# Fitting a nanobody to an antitoxin surface

The surface this nanobody covers on its target, an antitoxin, consists of a stretch of helix and the loops beside it. It offers a mixture of hydrophobic side chains, charged groups and exposed backbone.

Target sequence: MDWQERIVVNPDILVGKPVIRGTRLAVEFIIDLLAEGWSEPEVLRNYPGITREDIQACLRYASELLKAERVYPLSV

Starting nanobody: EVQLVESGGGLVQPGRSLTLSCAASGSTVRNAYMGWYRQAPGKQRELVAAILLSKINYADSVKGRFTISRDNAKNSIYLQMNSLRPEDTALYYCARLSFRLDGEDYWGQGTQVTVSS

Structure prediction before any mutation:
Amino acid sequence: MDWQERIVVNPDILVGKPVIRGTRLAVEFIIDLLAEGWSEPEVLRNYPGITREDIQACLRYASELLKAERVYPLSV
Amino acid sequence: EVQLVESGGGLVQPGRSLTLSCAASGSTVRNAYMGWYRQAPGKQRELVAAILLSKINYADSVKGRFTISRDNAKNSIYLQMNSLRPEDTALYYCARLSFRLDGEDYWGQGTQVTVSS
């Protein structure tokens, strides 16, 4: 399954923030947990119902956002 | 078995403050996706504020005026509402939402907030 199919935007969920499909878990929330030192197994234990692939999709979403900023340099 | 009981609603004048409380039983609020929703007559229920661990989200219409908080020891969440306006008039619900959309969500009975001269 493509990572893009795992991340969705619904205006009725968290005011349209990107979330893991089928959940109310925001991409930024997952990334923040990892940044605070949570391991992947720790995230999966605390939020049953998501998969390793869902966590990886959050990271790829963030990576793609960073790539998009590089395409439009701030010095314009 | 999960029960949510809201309190603290009432009639207040514009510009005043209220604090809503939601006491939970049958489930802890510590790691739960908890929130405050409101529904004005003739409108759809809307998110006001949500809290999950240390992360908080507010509707744009209440940012800077409302503050959600959690007390794990009392198994409760709160909504501090400052600078109240007539458009804040609504039935306010406490909710415990499943992380999964197909899971069970739990709602309180609601507490009425009326902001009027």

Every structure and binding outcome here comes from computation, and none has been measured. Numbering runs sequentially along each chain, without an antibody scheme. Substitutions are always in the binder, whose binding loops are CDR1, CDR2 and CDR3. Each candidate is built on and compared with the reference, the best design so far, which at first is the starting nanobody.

## CDR2 and the stem of CDR3

Candidate 1 is S54K+L97P. Binder S54 grazes target E36, and binder L97 rests against target R24. How is binding affected?

Prediction: Negatively, and the substitutions are dropped. No reliable binding arrangement emerges. Proline may distort the CDR3 backbone, but its effect cannot be separated from the lysine's.

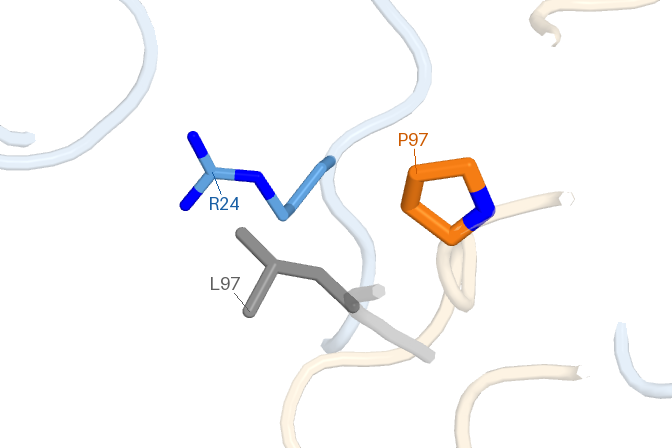
L97P beside target R24, with the old side chain in gray, the new one in orange and the target in blue. Here and below, any dashes link polar atoms that lie close in one sampled model; the text follows the consensus of the predictions, so the two can differ.

Candidate 2 is L52F+S98F. Binder L52 lies against target F29 and Y47, while binder S98 has a backbone hydrogen bond to target R24. What would you expect this to do to binding strength?

Prediction: Probably weaken it, so the reference stands. The binder cannot be placed with confidence, perhaps because one or both rings are too bulky.

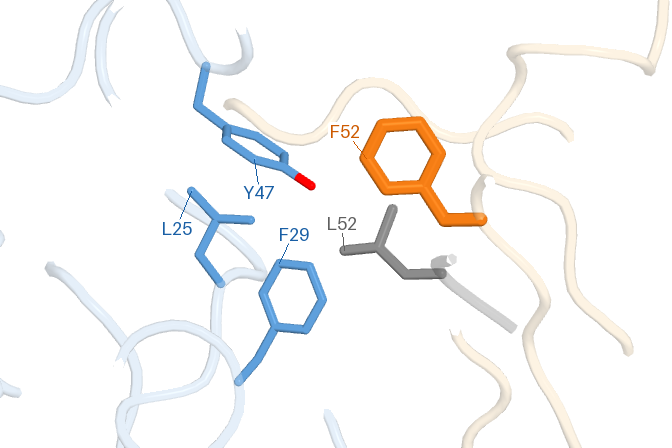
L52F with target L25, F29 and Y47.

Candidate 3 is S98N+D105N. Both binder residues meet target R24, S98 through a backbone hydrogen bond and D105 through a salt bridge. Would the pair strengthen the grip?

Prediction: No, modelled binding stays roughly where it was, and the reference is kept. Binder N98 retains the hydrogen bond, while N105 only brushes target R24. The salt bridge therefore seems dispensable.

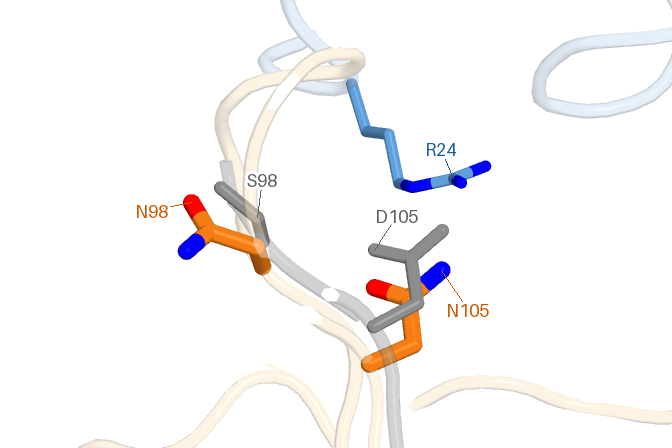
S98N+D105N around target R24.

## The tip of CDR3 and its neighbors

Candidate 4 is R100T+L101P. Binder R100 leans on target G49 and hydrogen-bonds to its backbone. Binder L101 nestles among target I13, G22, T23 and R24, bonding backbone to backbone with G22. What is the verdict?

Prediction: Highly detrimental, and the pair is discarded. No dependable complex is found. Proline lacks a backbone NH and could break the bond to target G22, though the threonine may also contribute.

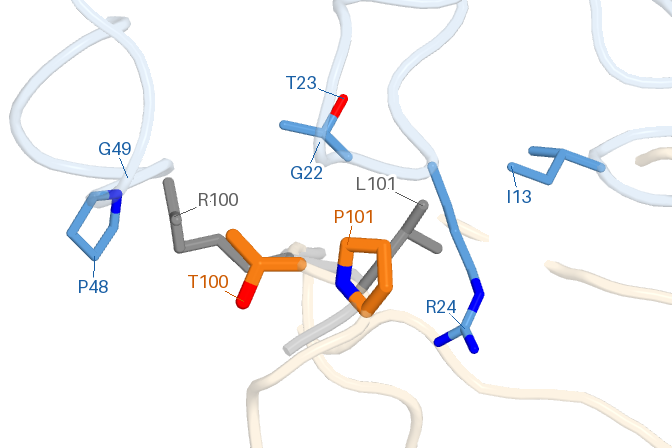
R100T+L101P with target I13, G22, T23, R24, P48 and G49.

Candidate 5, L101S+D105W, replaces that same nestled leucine and the aspartate paired with target R24. Does binding rise?

Prediction: No, it is expected to fall steeply, so the reference stays. The new contacts are uncertain. Serine probably leaves the leucine's niche unfilled, and tryptophan may add unwelcome bulk.

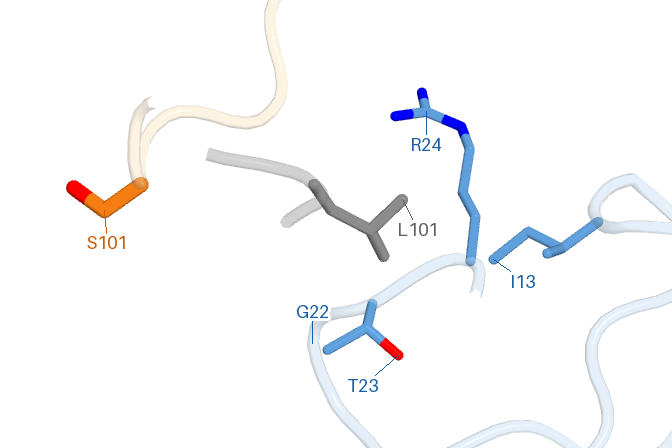
L101S laid onto the reference pose, with target I13, G22, T23 and R24.

Candidate 6 is Y33S+R100Q. Binder Y33, in CDR1, presses against target R24, and binder R100 contacts target G49. How does binding respond?

Prediction: Very negatively, and neither substitution is kept. The binder has no trustworthy placement. Both side chains get shorter, so lost packing is plausible at either site.

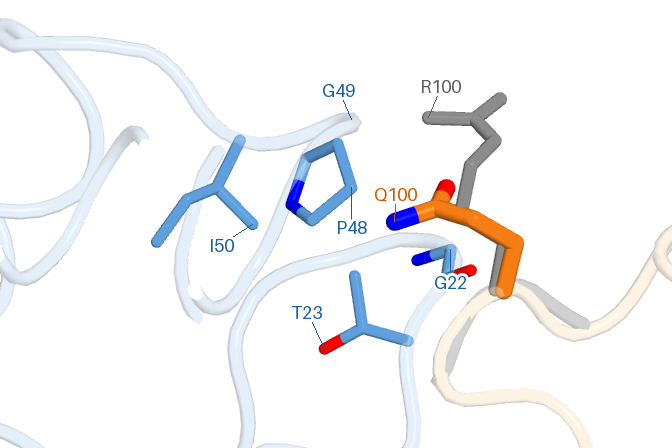
R100Q near target G22, T23, P48, G49 and I50.

Candidate 7 is L53F+R100T. Binder L53, in CDR2, touches target F29 and W38, while binder R100 sits against target G49. What, if anything, should this do to binding?

Prediction: Probably weaken it, leaving the reference in place. There are no reliable contacts to explain why. R100T recurs from candidate 4, but again has a partner that could be responsible.

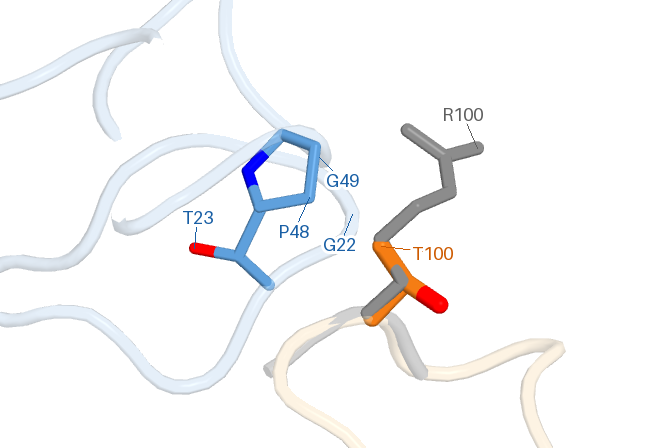
R100T near target G22, T23, P48 and G49.

Candidate 8, L53F+L101H, replaces the leucine on target F29 and W38 and the leucine between target I13 and R24. Would the binder grip more tightly?

Prediction: No, the computed grip is much weaker, and the candidate is set aside. Its position on the target is unresolved. A polar histidine ring may suit the leucine's niche poorly, although L53F remains a suspect too.

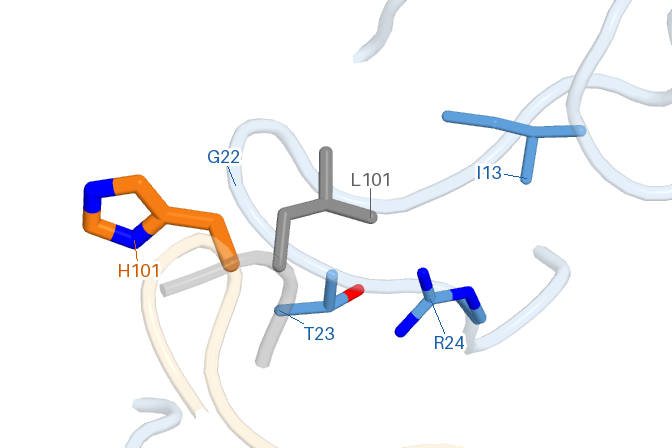
L101H laid onto the reference pose, with target I13, G22, T23 and R24.

Candidate 9 is F99K+L101Q. Binder F99 lies against target L25 and Y47 and pairs its backbone with that of target R24. Binder L101 fills the neighboring niche by target I13. What is the verdict here?

Prediction: Strongly detrimental, so the reference holds. No convincing bound structure appears. Both substitutions put polar groups where hydrophobic side chains were packed, which likely loosens CDR3.

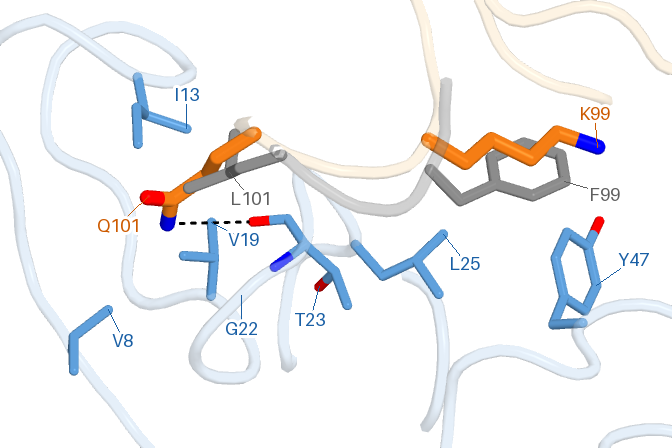
F99K+L101Q with target residues including I13, G22, T23, L25 and Y47.

Candidate 10, L101D+D105Q, changes the leucine by target I13 and the salt-bridge partner of target R24. Does binding increase?

Prediction: No, predicted binding drops sharply, and the pair is rejected. The complex is too uncertain to read. Since candidate 3 tolerates losing the salt bridge, the likelier cause is a charge in the leucine's niche.

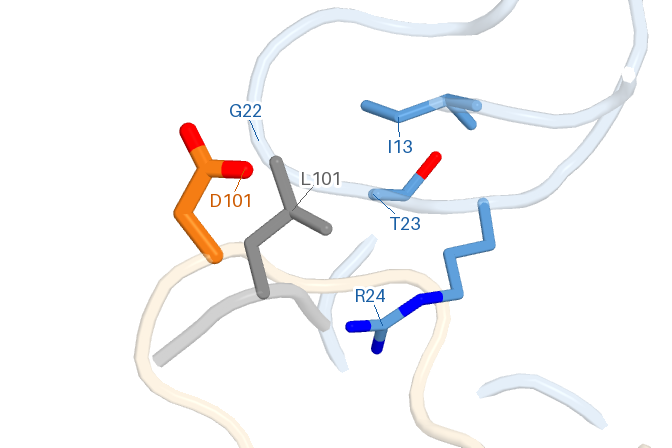
L101D laid onto the reference pose, with target I13, G22, T23 and R24.

## Along the target helix and adjoining loops

Candidate 11 is Y33R+S54D. Binder Y33 rests on target R24, and binder S54 just reaches target E36. How is binding affected?

Prediction: It isn't, really, and the reference is unchanged. Binder R33 hydrogen-bonds to the backbone of target R24, and binder N31 to that of target N46. However, binder D54 brings a like charge near target E36, binder N57 loses its hydrogen bond to target K17, and the salt bridge from binder D105 disappears. Gains and losses may cancel.

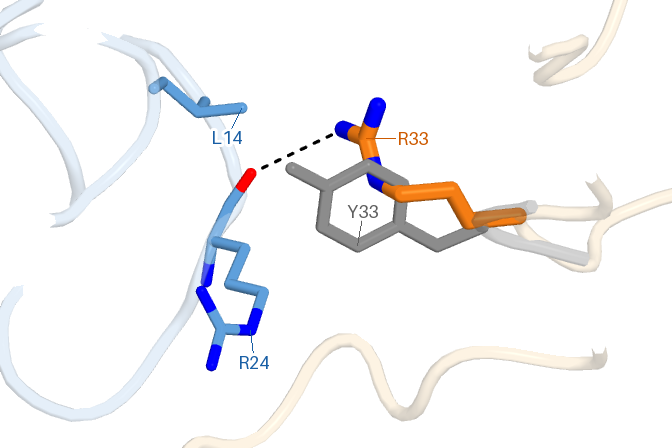
Y33R with target L14 and R24.

Candidate 12 is K55I+F99W. Binder K55 lies along target F29 and D32 in the helix, forming a salt bridge with D32. Binder F99 meets target L25, Y47 and the R24 backbone. What would you expect for binding strength?

Prediction: Probably a weakening, so neither substitution is adopted. No firm placement results. Tryptophan may be too large for its site, or branched isoleucine may fit the helix poorly.

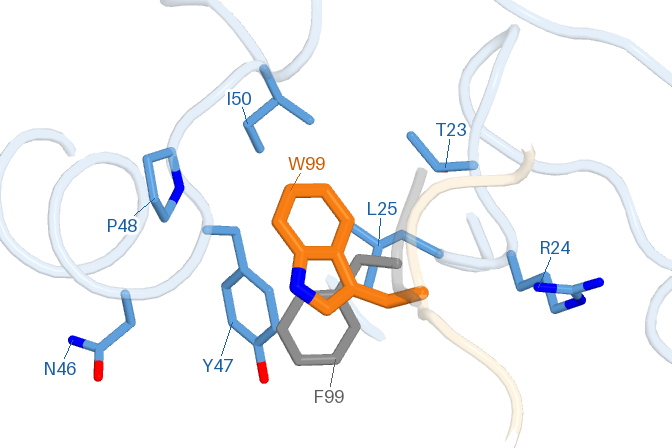
F99W among target residues including R24, L25, Y47 and P48.

Candidate 13 is K55S+N57Y. Binder K55 contacts target F29 and pairs with target D32, while binder N57, also in CDR2, hydrogen-bonds to target K17. Would this strengthen the grip?

Prediction: Yes, modelled binding is far stronger, and this candidate becomes the reference. Binder Y57 spreads over target L14, K17 and A26, while binder S55 still touches target F29 but has no salt bridge. Binder Y33 gains a hydrogen bond to the backbone of target R24, and binder R100 loses its bond to target G49. The ring's broad packing plausibly outweighs the lost polar contacts, though neither substitution is tested alone.

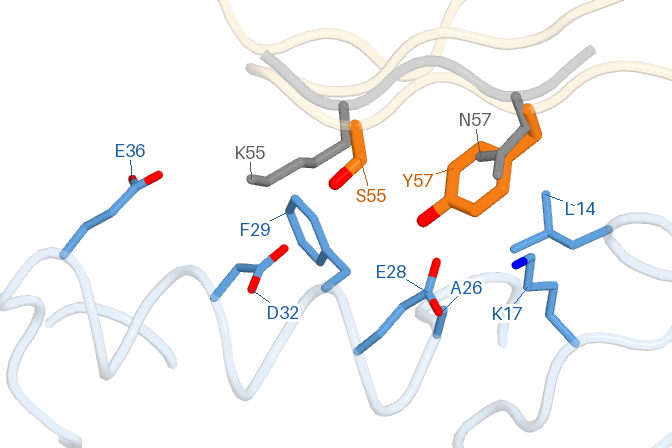
K55S+N57Y with target residues including L14, K17, A26, F29 and D32.

Candidate 14, S55N+Y57R, replaces the serine on target F29 and the tyrosine covering target L14, K17 and A26. What is the verdict on this pair?

Prediction: Severely detrimental, so candidate 13 remains the reference. The bound arrangement is unreliable. Arginine removes the ring and may be repelled by target K17, while the asparagine's share is unknown.

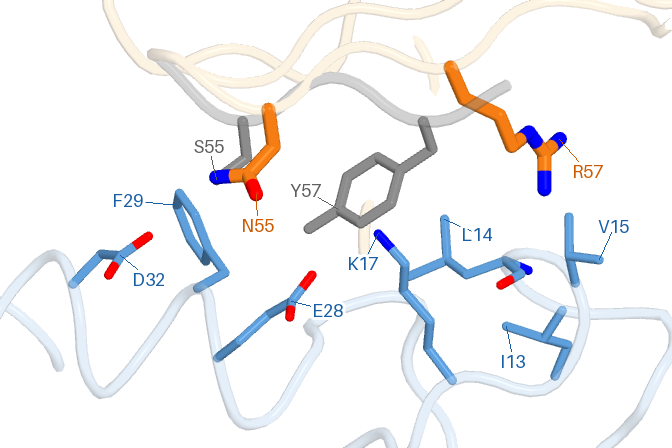
S55N+Y57R with target residues including L14, K17, F29 and D32.

## Around target R24 and F29

Candidate 15 is L97R+F99Y. Binder L97 touches target R24. Binder F99 bonds to the backbone of that arginine and now lies against target L25, Y47 and P48. Does binding rise?

Prediction: Yes, it is computed to rise, making this the new reference. Binder Y99 keeps those contacts and adds a hydrogen bond to the backbone of target P48. Binder R97 packs against target R24 despite their like charges, while binder Y33 loses its hydrogen bond and binder D105 its salt bridge to that residue. The added hydroxyl may explain the gain, but its contribution is not isolated.

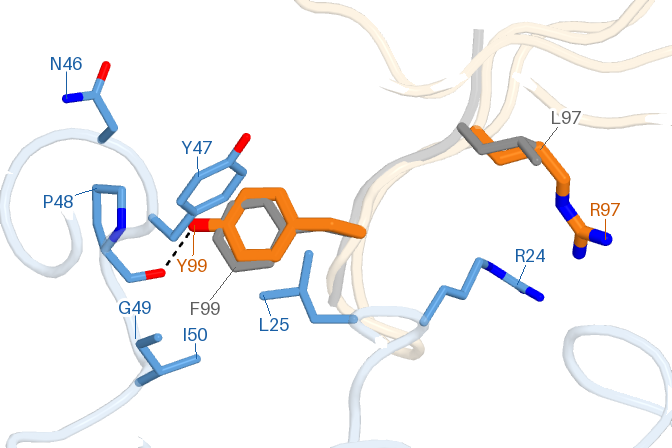
L97R+F99Y with target residues including R24, L25, Y47 and P48.

Candidate 16 is L52D+R97Y. Binder L52 sits on target F29, and binder R97 on target R24. How is binding affected?

Prediction: Very negatively, and the pair is dropped. The binder shifts, leaving its D52 skimming target L14 and its Y97 without a steady partner. Binder R30, N31 and L53 gain contacts with target E36, F29 and E28, respectively. Meanwhile, binder L53 leaves target W38, and binder Y57 leaves target L14 and K17. A carboxylate facing the hydrophobic target F29 may drive the shift, though R97Y could contribute.

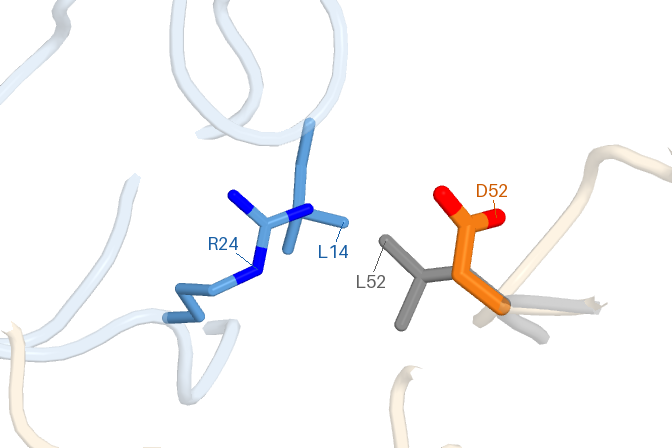
L52D with target L14 and R24, the reference binder laid onto the candidate's pose.

## The whole interface

The best design is candidate 15, which carries K55S+N57Y+L97R+F99Y. It is predicted to bind far better than the starting nanobody, with a confidently modelled interface.

Final sequence: EVQLVESGGGLVQPGRSLTLSCAASGSTVRNAYMGWYRQAPGKQRELVAAILLSSIYYADSVKGRFTISRDNAKNSIYLQMNSLRPEDTALYYCARRSYRLDGEDYWGQGTQVTVSS

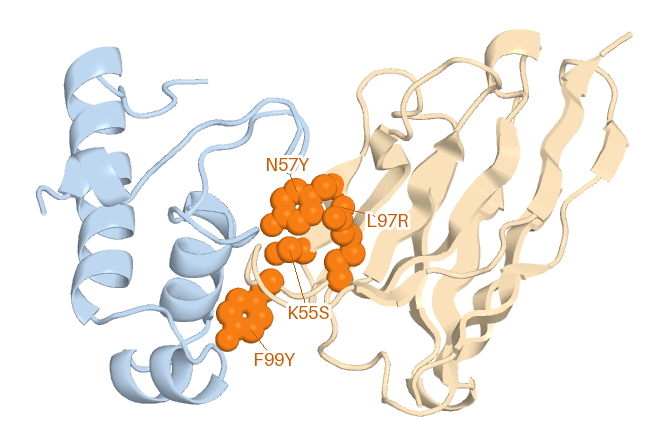
The final complex, with the target in pale blue, the binder in pale orange and the side chains that differ from the start as orange spheres.

Because substitutions come in pairs, preferences at single positions are inferences. In CDR3, the predictions favor backbone hydrogen bonds from binder positions 98 and 99 to target R24, and from 101 to target G22. They favor tyrosine at 99, against target L25, Y47 and P48, and leucine at 101, beside target I13. Binder Y33 and R97 add packing on target R24.

In CDR2, the predictions favor leucines at 52 and 53 over the target's F29 and W38 patch, a small serine at 55, and tyrosine at 57 across target L14, K17 and A26. Salt bridges to target R24 and D32 appear optional.

The predictions disfavor proline at binder position 97 or 101, polar replacements at 101, and charges at 52, 57 or 99. Candidates with phenylalanine at 52, 53 or 98, tryptophan at 99 or 105, or a replacement for binder R100 also fare worse. Overall, they favor well-fitted hydrophobic and aromatic packing, supported by hydrogen bonds to the target's backbone.